# Side-chain substitutions in a minibinder against YgaV

The target is YgaV, a putative helix-turn-helix transcriptional regulator from Corynebacterium. Its binding site is a largely helical surface with a hydrophobic centre and charged edges, which a 70-residue binder meets with the second and third of its three helices.

Target sequence: MRPPLQRQSPPAAKPQCCPLADEALSQEDLNHYAHIFKALGDPNRLSIISRIAADGCRKVTAADLQCFTGTSQATVSHHLAKLQEAGLLHAEREGRTLRYSVVPEVFAQLRTILAIGSFGEG

Starting binder: SRERRRRVAERAGRVAASRESDPEIWEALSEAFSAFADALEEGRASPEDVRELRRRLADLLEVVERRLRQ

Here is the predicted structure of the unmutated complex.
């Protein structure tokens, strides 16, 4: 009883090169990126990301980062929570210890943002 | 003033050699990201803001990707 309008489905290739290149950022996208860049807006958190990235798949714990930063466990835990909430870090339980790693999916998404201005000018 | 130019060149060389833990880089990047987050929270990221963000984001990604490849 619901006849479809003659509008065909948009082609699957509608977001042709980059989803952000074809459309203005939605409110949800703006909130998402604001949250990420807010988490990146601290020099201690940037150095923590860099340190975890250097260890690759190796187990990196809050204790390891306390040694690296020379700061309290509460300070390290605060930074880790902010980074995890922004999706920049993944925490995985191994026994009684949490292991942290960089989320490559988020950094690939950030790299897509790099392409928008240059590609759109092109 | 020749000594000043020589000292600047020496400083640039030291920064390049110890780039991975230079606190000046982390401060500069974090300031740019914080400013952009503020602009986004206000719902107003200008094209100039986006251009600045791209420069700083490229710097961060270069560091992170280099380390992930090692």
């Amino acid at each position: 009883m619901r006849p479809p309008l003659q509008r065909q489905s948009p082609p699957a290739a509608k977001p042709q090169c980059c989803p952000l290149a074809d459309e203005a950022l939605s409110q949800e996208d703006l909130n998402h990126y604001a949250h990420i860049f807010k988490a990146l807006g601290d020099p201690n958190r940037l150095s923590i990301i860099s340190r975890i990235a250097a260890d690759g798949c190796r187990k990196v714990t809050a204790a390891d980062l306390q040694c690296f930063t020379g700061t309290s466990q509460a300070t390290v835990s605060h930074h880790l929570a902010k980074l995890q909430e922004a999706g920049l870090l993944h925490a995985e339980r191994e026994g009684r210890t949490l292991r942290y790693s960089v989320v490559p999916e988020v950094f690939a998404q950030l790299r897509t943002i790099l392409a928008i201005g240059s590609f759109g000018e092109g | 003033s020749r000594e000043r130019r020589r000292r600047v060149a020496e400083r640039a060389g030291r920064v390049a050699a110890s780039r991975e833990s230079d606190p000046e880089i982390w401060e500069a990047l974090s300031e740019a990201f914080s400013a952009f987050a503020d602009a986004l929270e206000e719902g107003r990221a200008s094209p100039e803001d986006v251009r600045e963000l791209r420069r700083r984001l490229a710097d961060l990604l270069e560091v992170v990707e280099r380390r992930l490849r090692q």

All structures here are predicted, and binding outcomes are computed from their interfaces rather than measured. Each round applies substitutions to the reference, the best binder so far, and compares the variant with it.

## 1. Glu52Arg + Ala58Leu

Both positions lie in binder helix 3, where Glu52 has no lasting contact with the target and Ala58 grazes target Leu114. The pair is predicted to impair binding severely. The variant cannot be placed reliably, so its contacts are unknown. Charge reversal and added bulk are both possible causes.

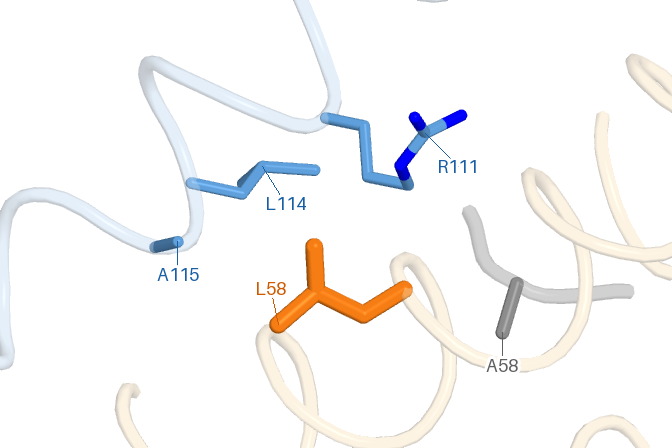
Ala58Leu beside target Arg111, Leu114 and Ala115, with the old side chain gray, the new one orange and target residues blue. Only one of the repeated predictions is pictured each time, with dashes for its possible hydrogen bonds; some don't hold up in repeat predictions, and the text doesn't count them.

## 2. Glu20Val + Ala58Leu

Binder Glu20 sits in a loop and does not engage the target, while Ala58 lies just within reach of target Leu114. Predicted affinity decreases sharply, and no dependable binding mode emerges. Leu58 is shared with round 1, suggesting that there is little room for it.

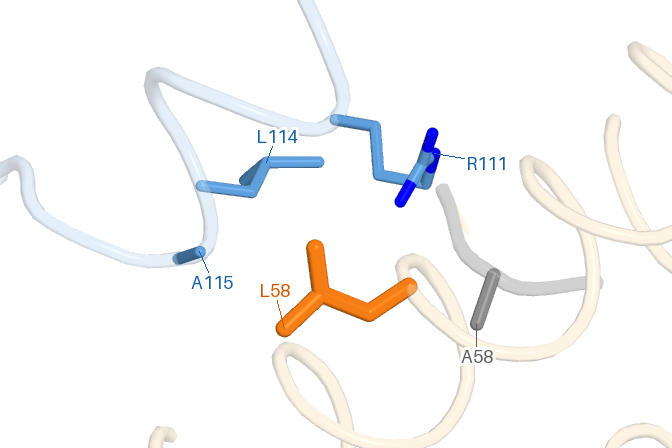
Ala58Leu with target Arg111, Leu114 and Ala115.

## 3. Glu27Ser + Ser46Ala

Glu27, in binder helix 2, rests against target Pro43; the loop residue Ser46 holds no contact. These substitutions are predicted to impair binding greatly. Serine may be too short to cover the proline ring, but the complex is too uncertain to confirm this.

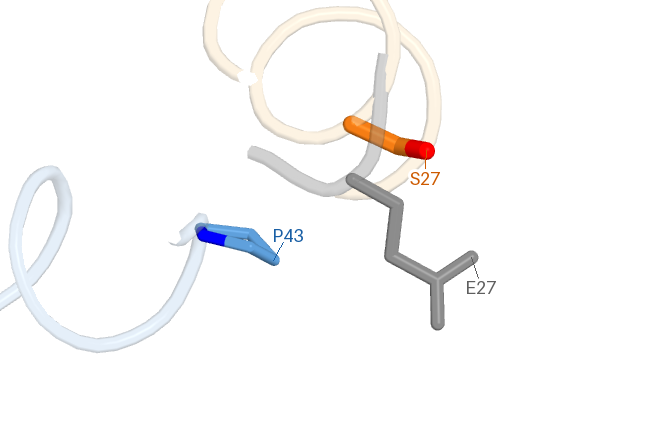
Glu27Ser with target Pro43.

## 4. Glu27Ser + Ala58Leu

This round shortens the binder side chain against target Pro43 and enlarges the one skimming target Leu114. A large decrease in predicted affinity follows, without a trustworthy pose. Each substitution has already appeared in a poor variant, so either could be responsible.

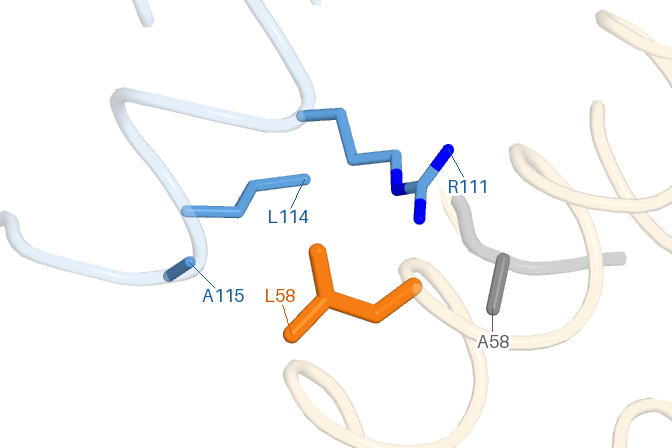
Ala58Leu near target Arg111, Leu114 and Ala115.

## 5. Ser46Ala + Val64Ala

Binder Ser46 is free of the target, whereas Val64 in helix 3 leans on target Phe107. Predicted affinity decreases markedly.

Ala64 loses that contact, Ala46 brushes target Met1, and the binder shifts. Its Leu29, Phe36 and Leu40 gain target Leu46, Leu114 and Phe37, respectively, but its Trp26 leaves target Pro43 and Ser47, and its Leu53 leaves target Phe37. Partly unseating the tryptophan may outweigh the gains.

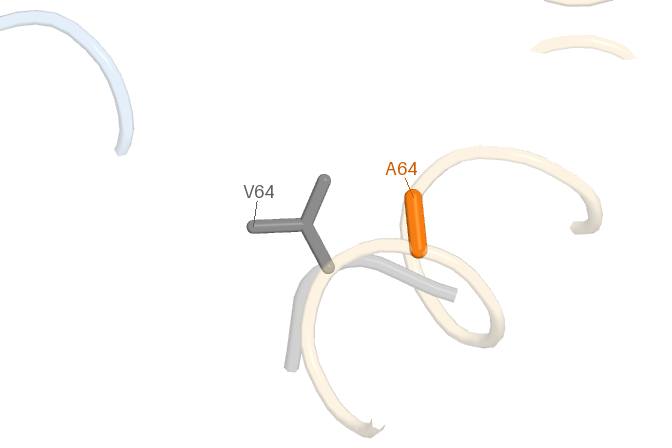
Val64Ala, with the old binder laid onto the new pose and no target residue close enough to draw.

## 6. Ala32Gly + Ala58Leu

Ala32 in binder helix 2 makes no regular target contact, and Ala58 lightly meets target Leu114. The combination is predicted to impair binding strongly, leaving the pose unresolved. Glycine generally destabilizes helices, although the recurring Leu58 could account for the result alone.

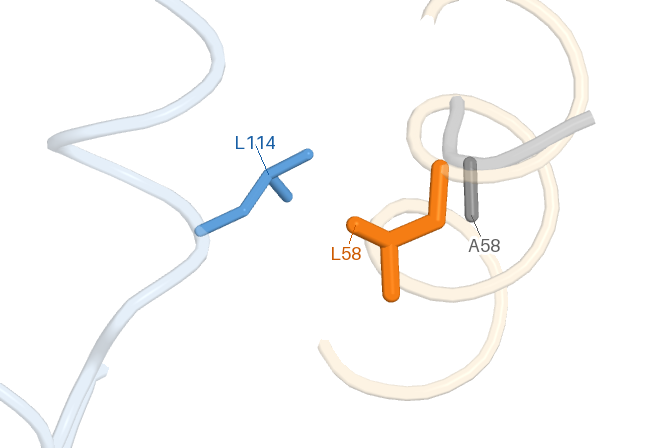
Ala58Leu with target Leu114.

## 7. Trp26Ser + Ser30Leu

In binder helix 2, Trp26 spans target Pro43, Leu46, Ser47 and Ser50, and Ser30 fits against target Gly41, Asp42 and Pro43. Predicted affinity decreases steeply. No credible complex is available, but serine probably cannot replace the broad indole surface, and leucine may crowd a close approach to the target backbone.

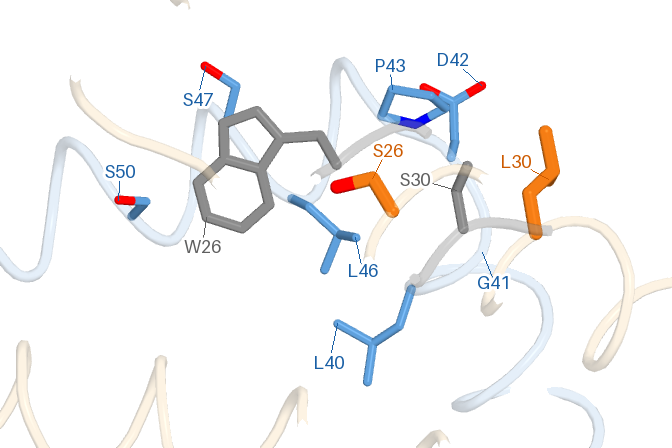
Trp26Ser + Ser30Leu with target Leu40 through Pro43, Leu46, Ser47 and Ser50.

## 8. Glu20Val + Ile25Leu

Neither the binder's loop residue Glu20 nor Ile25 in helix 2 keeps contact with the target. The pair is predicted to improve binding, and both substitutions enter the reference.

The new side chains also stay off the target, but the pose moves. Binder Leu29 gains target Leu46, Phe36 gains target Leu114, and Leu40 gains target Phe37. Binder Leu53 and Leu57 release target Phe37, and Leu57 also releases target Leu110. The effect appears indirect, perhaps through leucine's greater helix preference. Round 5 gained the same contacts, but here binder Trp26 stays seated.

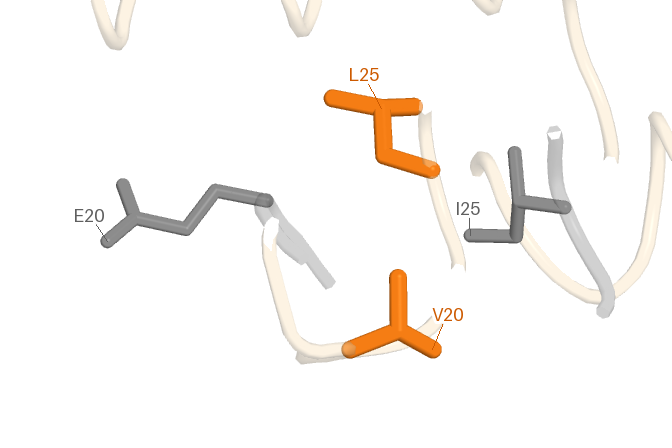
Glu20Val + Ile25Leu, with the old binder overlaid on the new pose and no target residue near enough to show.

## 9. Glu27Ser + Ala58Leu

In the new reference, binder Glu27 still meets target Pro43, while Ala58 has no persistent contact. Predicted affinity decreases substantially.

Ser27 loses the proline, and Leu58 reaches target Leu114 and Ala115. Binder Ser30, Phe36 and Glu41 add contacts with target Leu46, Phe119 and Lys38, respectively. These gains do not explain the outcome. Leucine evidently can fit here, though possibly at the cost of strain.

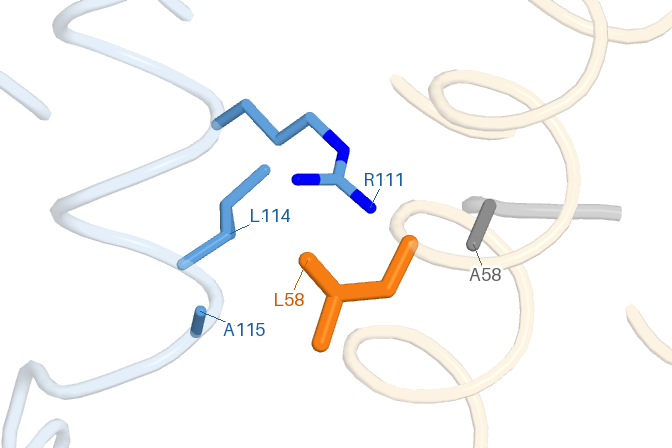
Ala58Leu against target Arg111, Leu114 and Ala115.

## 10. Trp26Thr + Arg54Met

Binder Trp26 covers target Pro43, Leu46, Ser47 and Ser50. Arg54, in helix 3, lies against target Leu114 and hydrogen-bonds to its backbone. The substitutions are predicted to impair binding heavily, and the binder's placement becomes uncertain. Threonine offers little surface and methionine cannot donate that hydrogen bond, so either loss could matter.

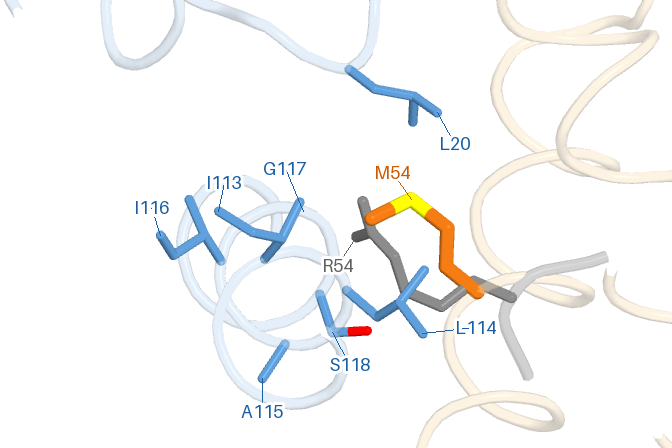
Arg54Met with target Leu20 and Ile113 through Ser118.

## 11. Leu40Ile + Val64Ala

Leu40 in binder helix 2 nestles against target Ala34 and Phe37, while Val64 only skims target Ser50. The decrease in predicted affinity is large, with no reliable arrangement of the chains. Isoleucine branches closer to the backbone than leucine and may fit poorly, although Ala64 could also contribute.

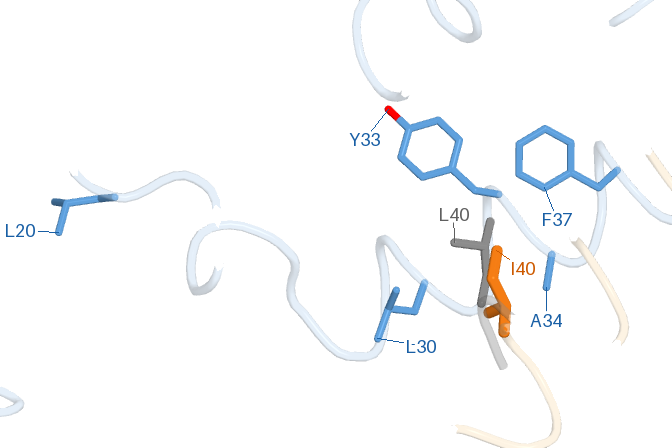
Leu40Ile with target Leu20, Leu30, Tyr33, Ala34 and Phe37.

## 12. Glu10Arg + Pro47Glu

Glu10 in binder helix 1 and Pro47 in a loop both lack stable target contacts. Predicted affinity is essentially unchanged, and the reference stays.

Neither replacement engages the target. As the pose shifts, binder Ser34, Leu40 and Leu53 gain target Gly41, Leu30 and Phe37, respectively, while the three contacts gained in round 8 disappear. These exchanges may roughly cancel.

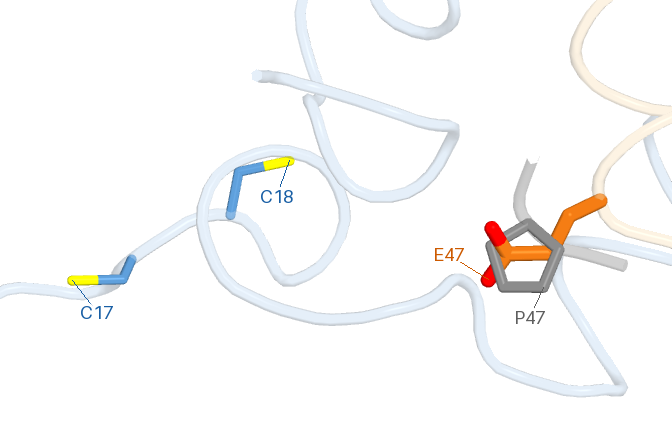
Pro47Glu with target Cys17 and Cys18.

## 13. Val20Glu + Pro47Glu

This round restores the binder's original Glu20 and replaces Pro47, both loop positions without regular target contacts. Predicted affinity holds about level, so neither is kept.

The glutamates remain unengaged. The binder slides, recovering the Leu53 and Leu57 contacts lost in round 8, but its Phe36 leaves target Leu114 and its Leu40 leaves target Phe37. Val20 seems dispensable in this combination, hinting that Leu25 matters more.

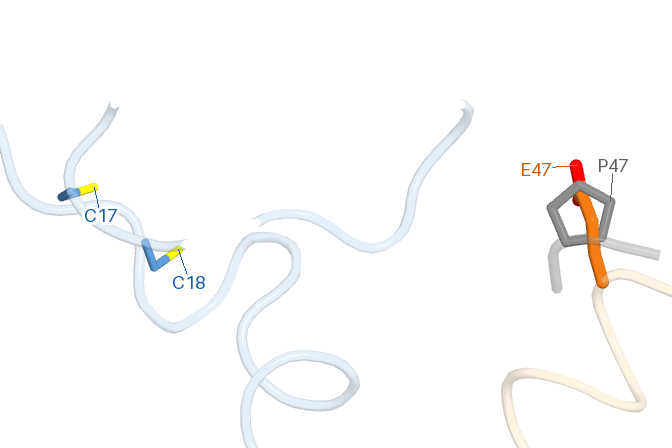
Pro47Glu near target Cys17 and Cys18.

## 14. Ala37Leu + Leu68Ile

Ala37 in binder helix 2 is tucked against target Ala34, Phe37 and Lys38, and Leu68 in helix 3 meets target Ser50. The pair is predicted to impair binding drastically. No firm pose results. Leucine may overfill the space at position 37, though an effect of Ile68 cannot be excluded.

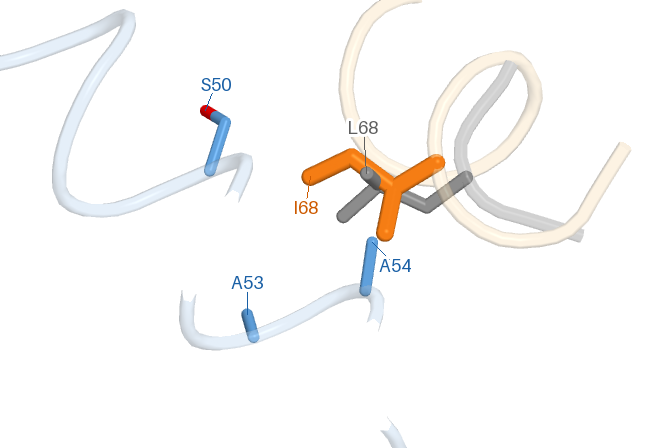
Leu68Ile with target Ser50, Ala53 and Ala54, the variant laid onto the earlier design's pose.

## 15. Phe36Val + Val64Lys

Phe36 in binder helix 2 bridges target Phe37 and Leu114, while Val64 is at the edge of contact with target Ser50. Predicted affinity decreases considerably.

Val36 retains only target Phe37, and Lys64 merely brushes the serine. The binder shifts, separating its Glu27 from target Pro43 and its Leu29 from target Leu46. Valine may be too small, or lysine may disturb the fit of helix 3.

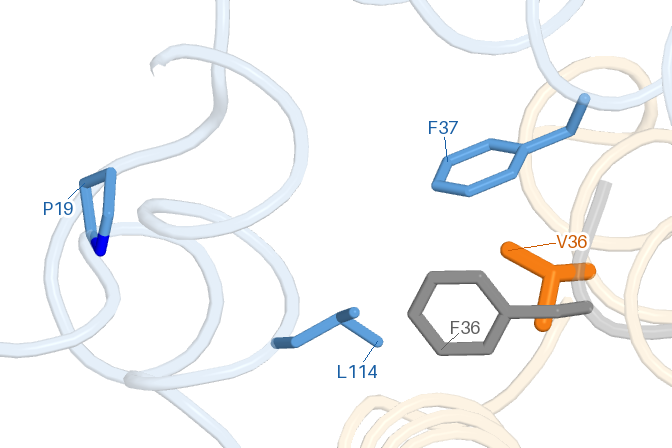
Phe36Val with target Pro19, Phe37 and Leu114.

## 16. Phe36Ile + Leu68Phe

Binder Phe36 touches target Phe37 and Leu114, and Leu68 rests on target Ser50. The pair is predicted to leave binding much the same and is not retained.

Ile36 keeps only target Phe37, and Phe68 grazes the serine. Losing target Leu114 is therefore probably insufficient to explain round 15, which points instead to valine's smaller size or to Lys64.

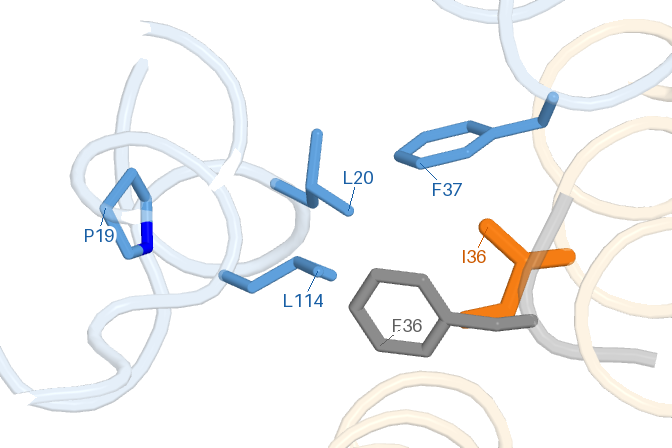
Phe36Ile with target Pro19, Leu20, Phe37 and Leu114.

## 17. Ser46Ala + Pro47Glu

These neighbours lie in the loop before binder helix 3, neither in sustained contact with the target. Predicted affinity increases, and the variant becomes the reference.

Both new residues remain unengaged, but binder Leu40 gains target Leu30. A reshaped loop may seat the end of helix 2 better. Ala46 has appeared in poor variants and Glu47 in neutral ones, so the benefit may depend on their pairing or on the surrounding sequence.

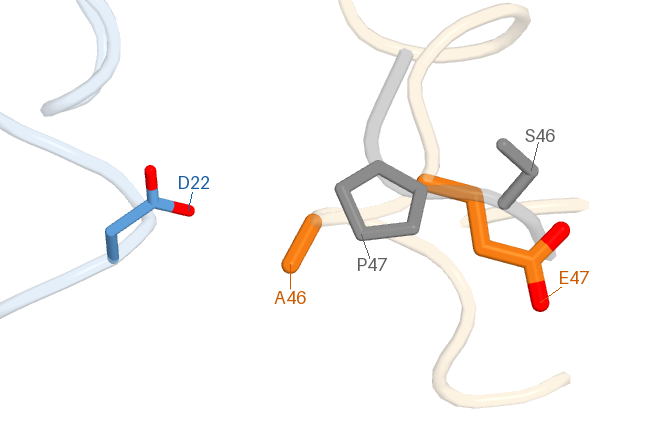
Ser46Ala + Pro47Glu with target Asp22, the old binder laid onto the new pose.

## 18. Glu27Asp + Gly43Phe

Binder Glu27 lies against target Pro43, and the binder's loop residue Gly43 just reaches target Gln27. The pair is predicted to impair binding severely, and no convincing complex emerges. Phenylalanine may disrupt a turn that needs glycine's flexibility, while aspartate is both shorter and less suited to a helix than glutamate.

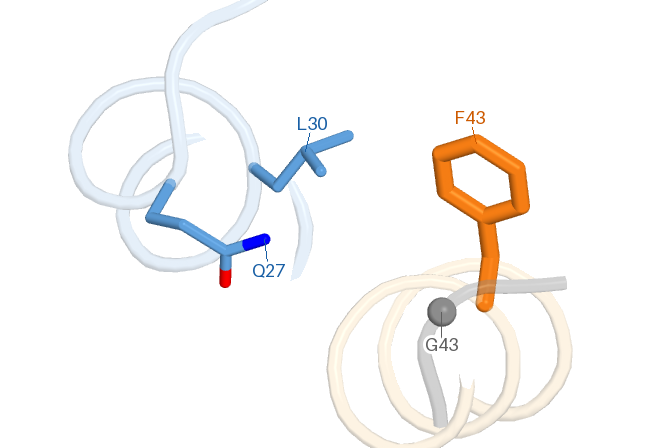
Gly43Phe with target Gln27 and Leu30.

## 19. Glu27Ser + Val64Ala

Binder Glu27 contacts target Pro43, whereas Val64 now makes no lasting contact. Predicted affinity changes little, and the reference stands.

Ser27 touches the proline faintly, and Ala64 stays clear. Binder Ser30 gains target Leu46 as binder Leu40 loses target Leu30. Both substitutions seem tolerated here, so their earlier poor results probably reflect their partners or the earlier backgrounds.

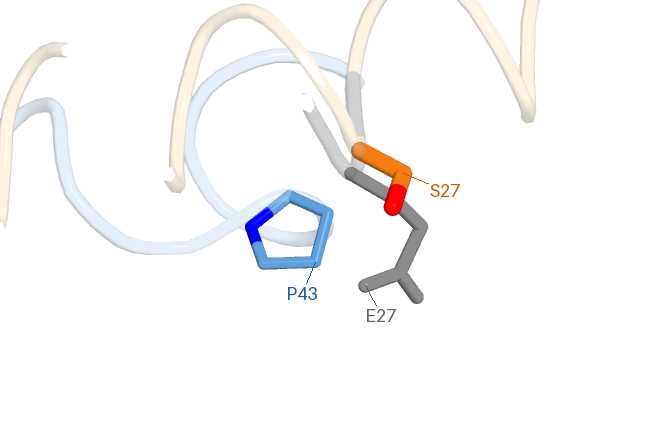
Glu27Ser beside target Pro43.

## The best design and what the target favors

The best design is the round 17 variant, carrying Glu20Val + Ile25Leu + Ser46Ala + Pro47Glu. Its interface is modelled with confidence, and its predicted affinity is far above the starting binder's.

Final binder: SRERRRRVAERAGRVAASRVSDPELWEALSEAFSAFADALEEGRAAEEDVRELRRRLADLLEVVERRLRQ

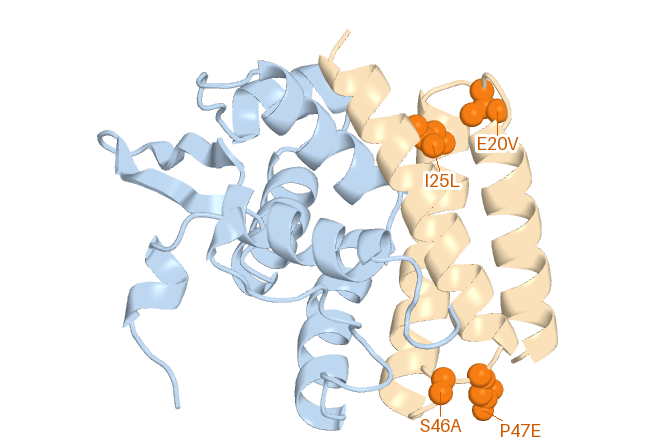
The final complex, with the target pale blue, the binder pale orange and side chains that differ from the start as orange spheres.

The predictions favor a hydrophobic face on binder helix 2. Trp26 covers target Pro43, Leu46, Ser47 and Ser50; Leu29 meets target Leu46; and Phe33 contacts target Phe37, Leu40 and Leu46. Binder Phe36, for which isoleucine also appears acceptable, spans target Phe37 and Leu114. Binder Leu40 meets target Leu30, Ala34 and Phe37, and its backbone hydrogen-bonds to target Gln27. From helix 3, Leu57 and Ala58 lie against target Leu114, and Leu68 meets target Ala54.

Complementary charges border this face. Binder Glu41 and Glu65 form salt bridges with target Lys38 and Arg111, respectively, while binder Arg54 and Arg55 both pair with target Glu121.

Because substitutions come in pairs, individual preferences remain inferences. The predictions favor keeping the binder's Trp26, Leu40 and Arg54, small residues at positions 30, 37 and 58, and glycine at 43. They disfavor shrinking the tryptophan or adding bulk where the chains approach closely, most consistently at position 58. Both predicted gains come from positions without direct contacts, which suggests preserving the contacting face and tuning the helix and loop residues that position it.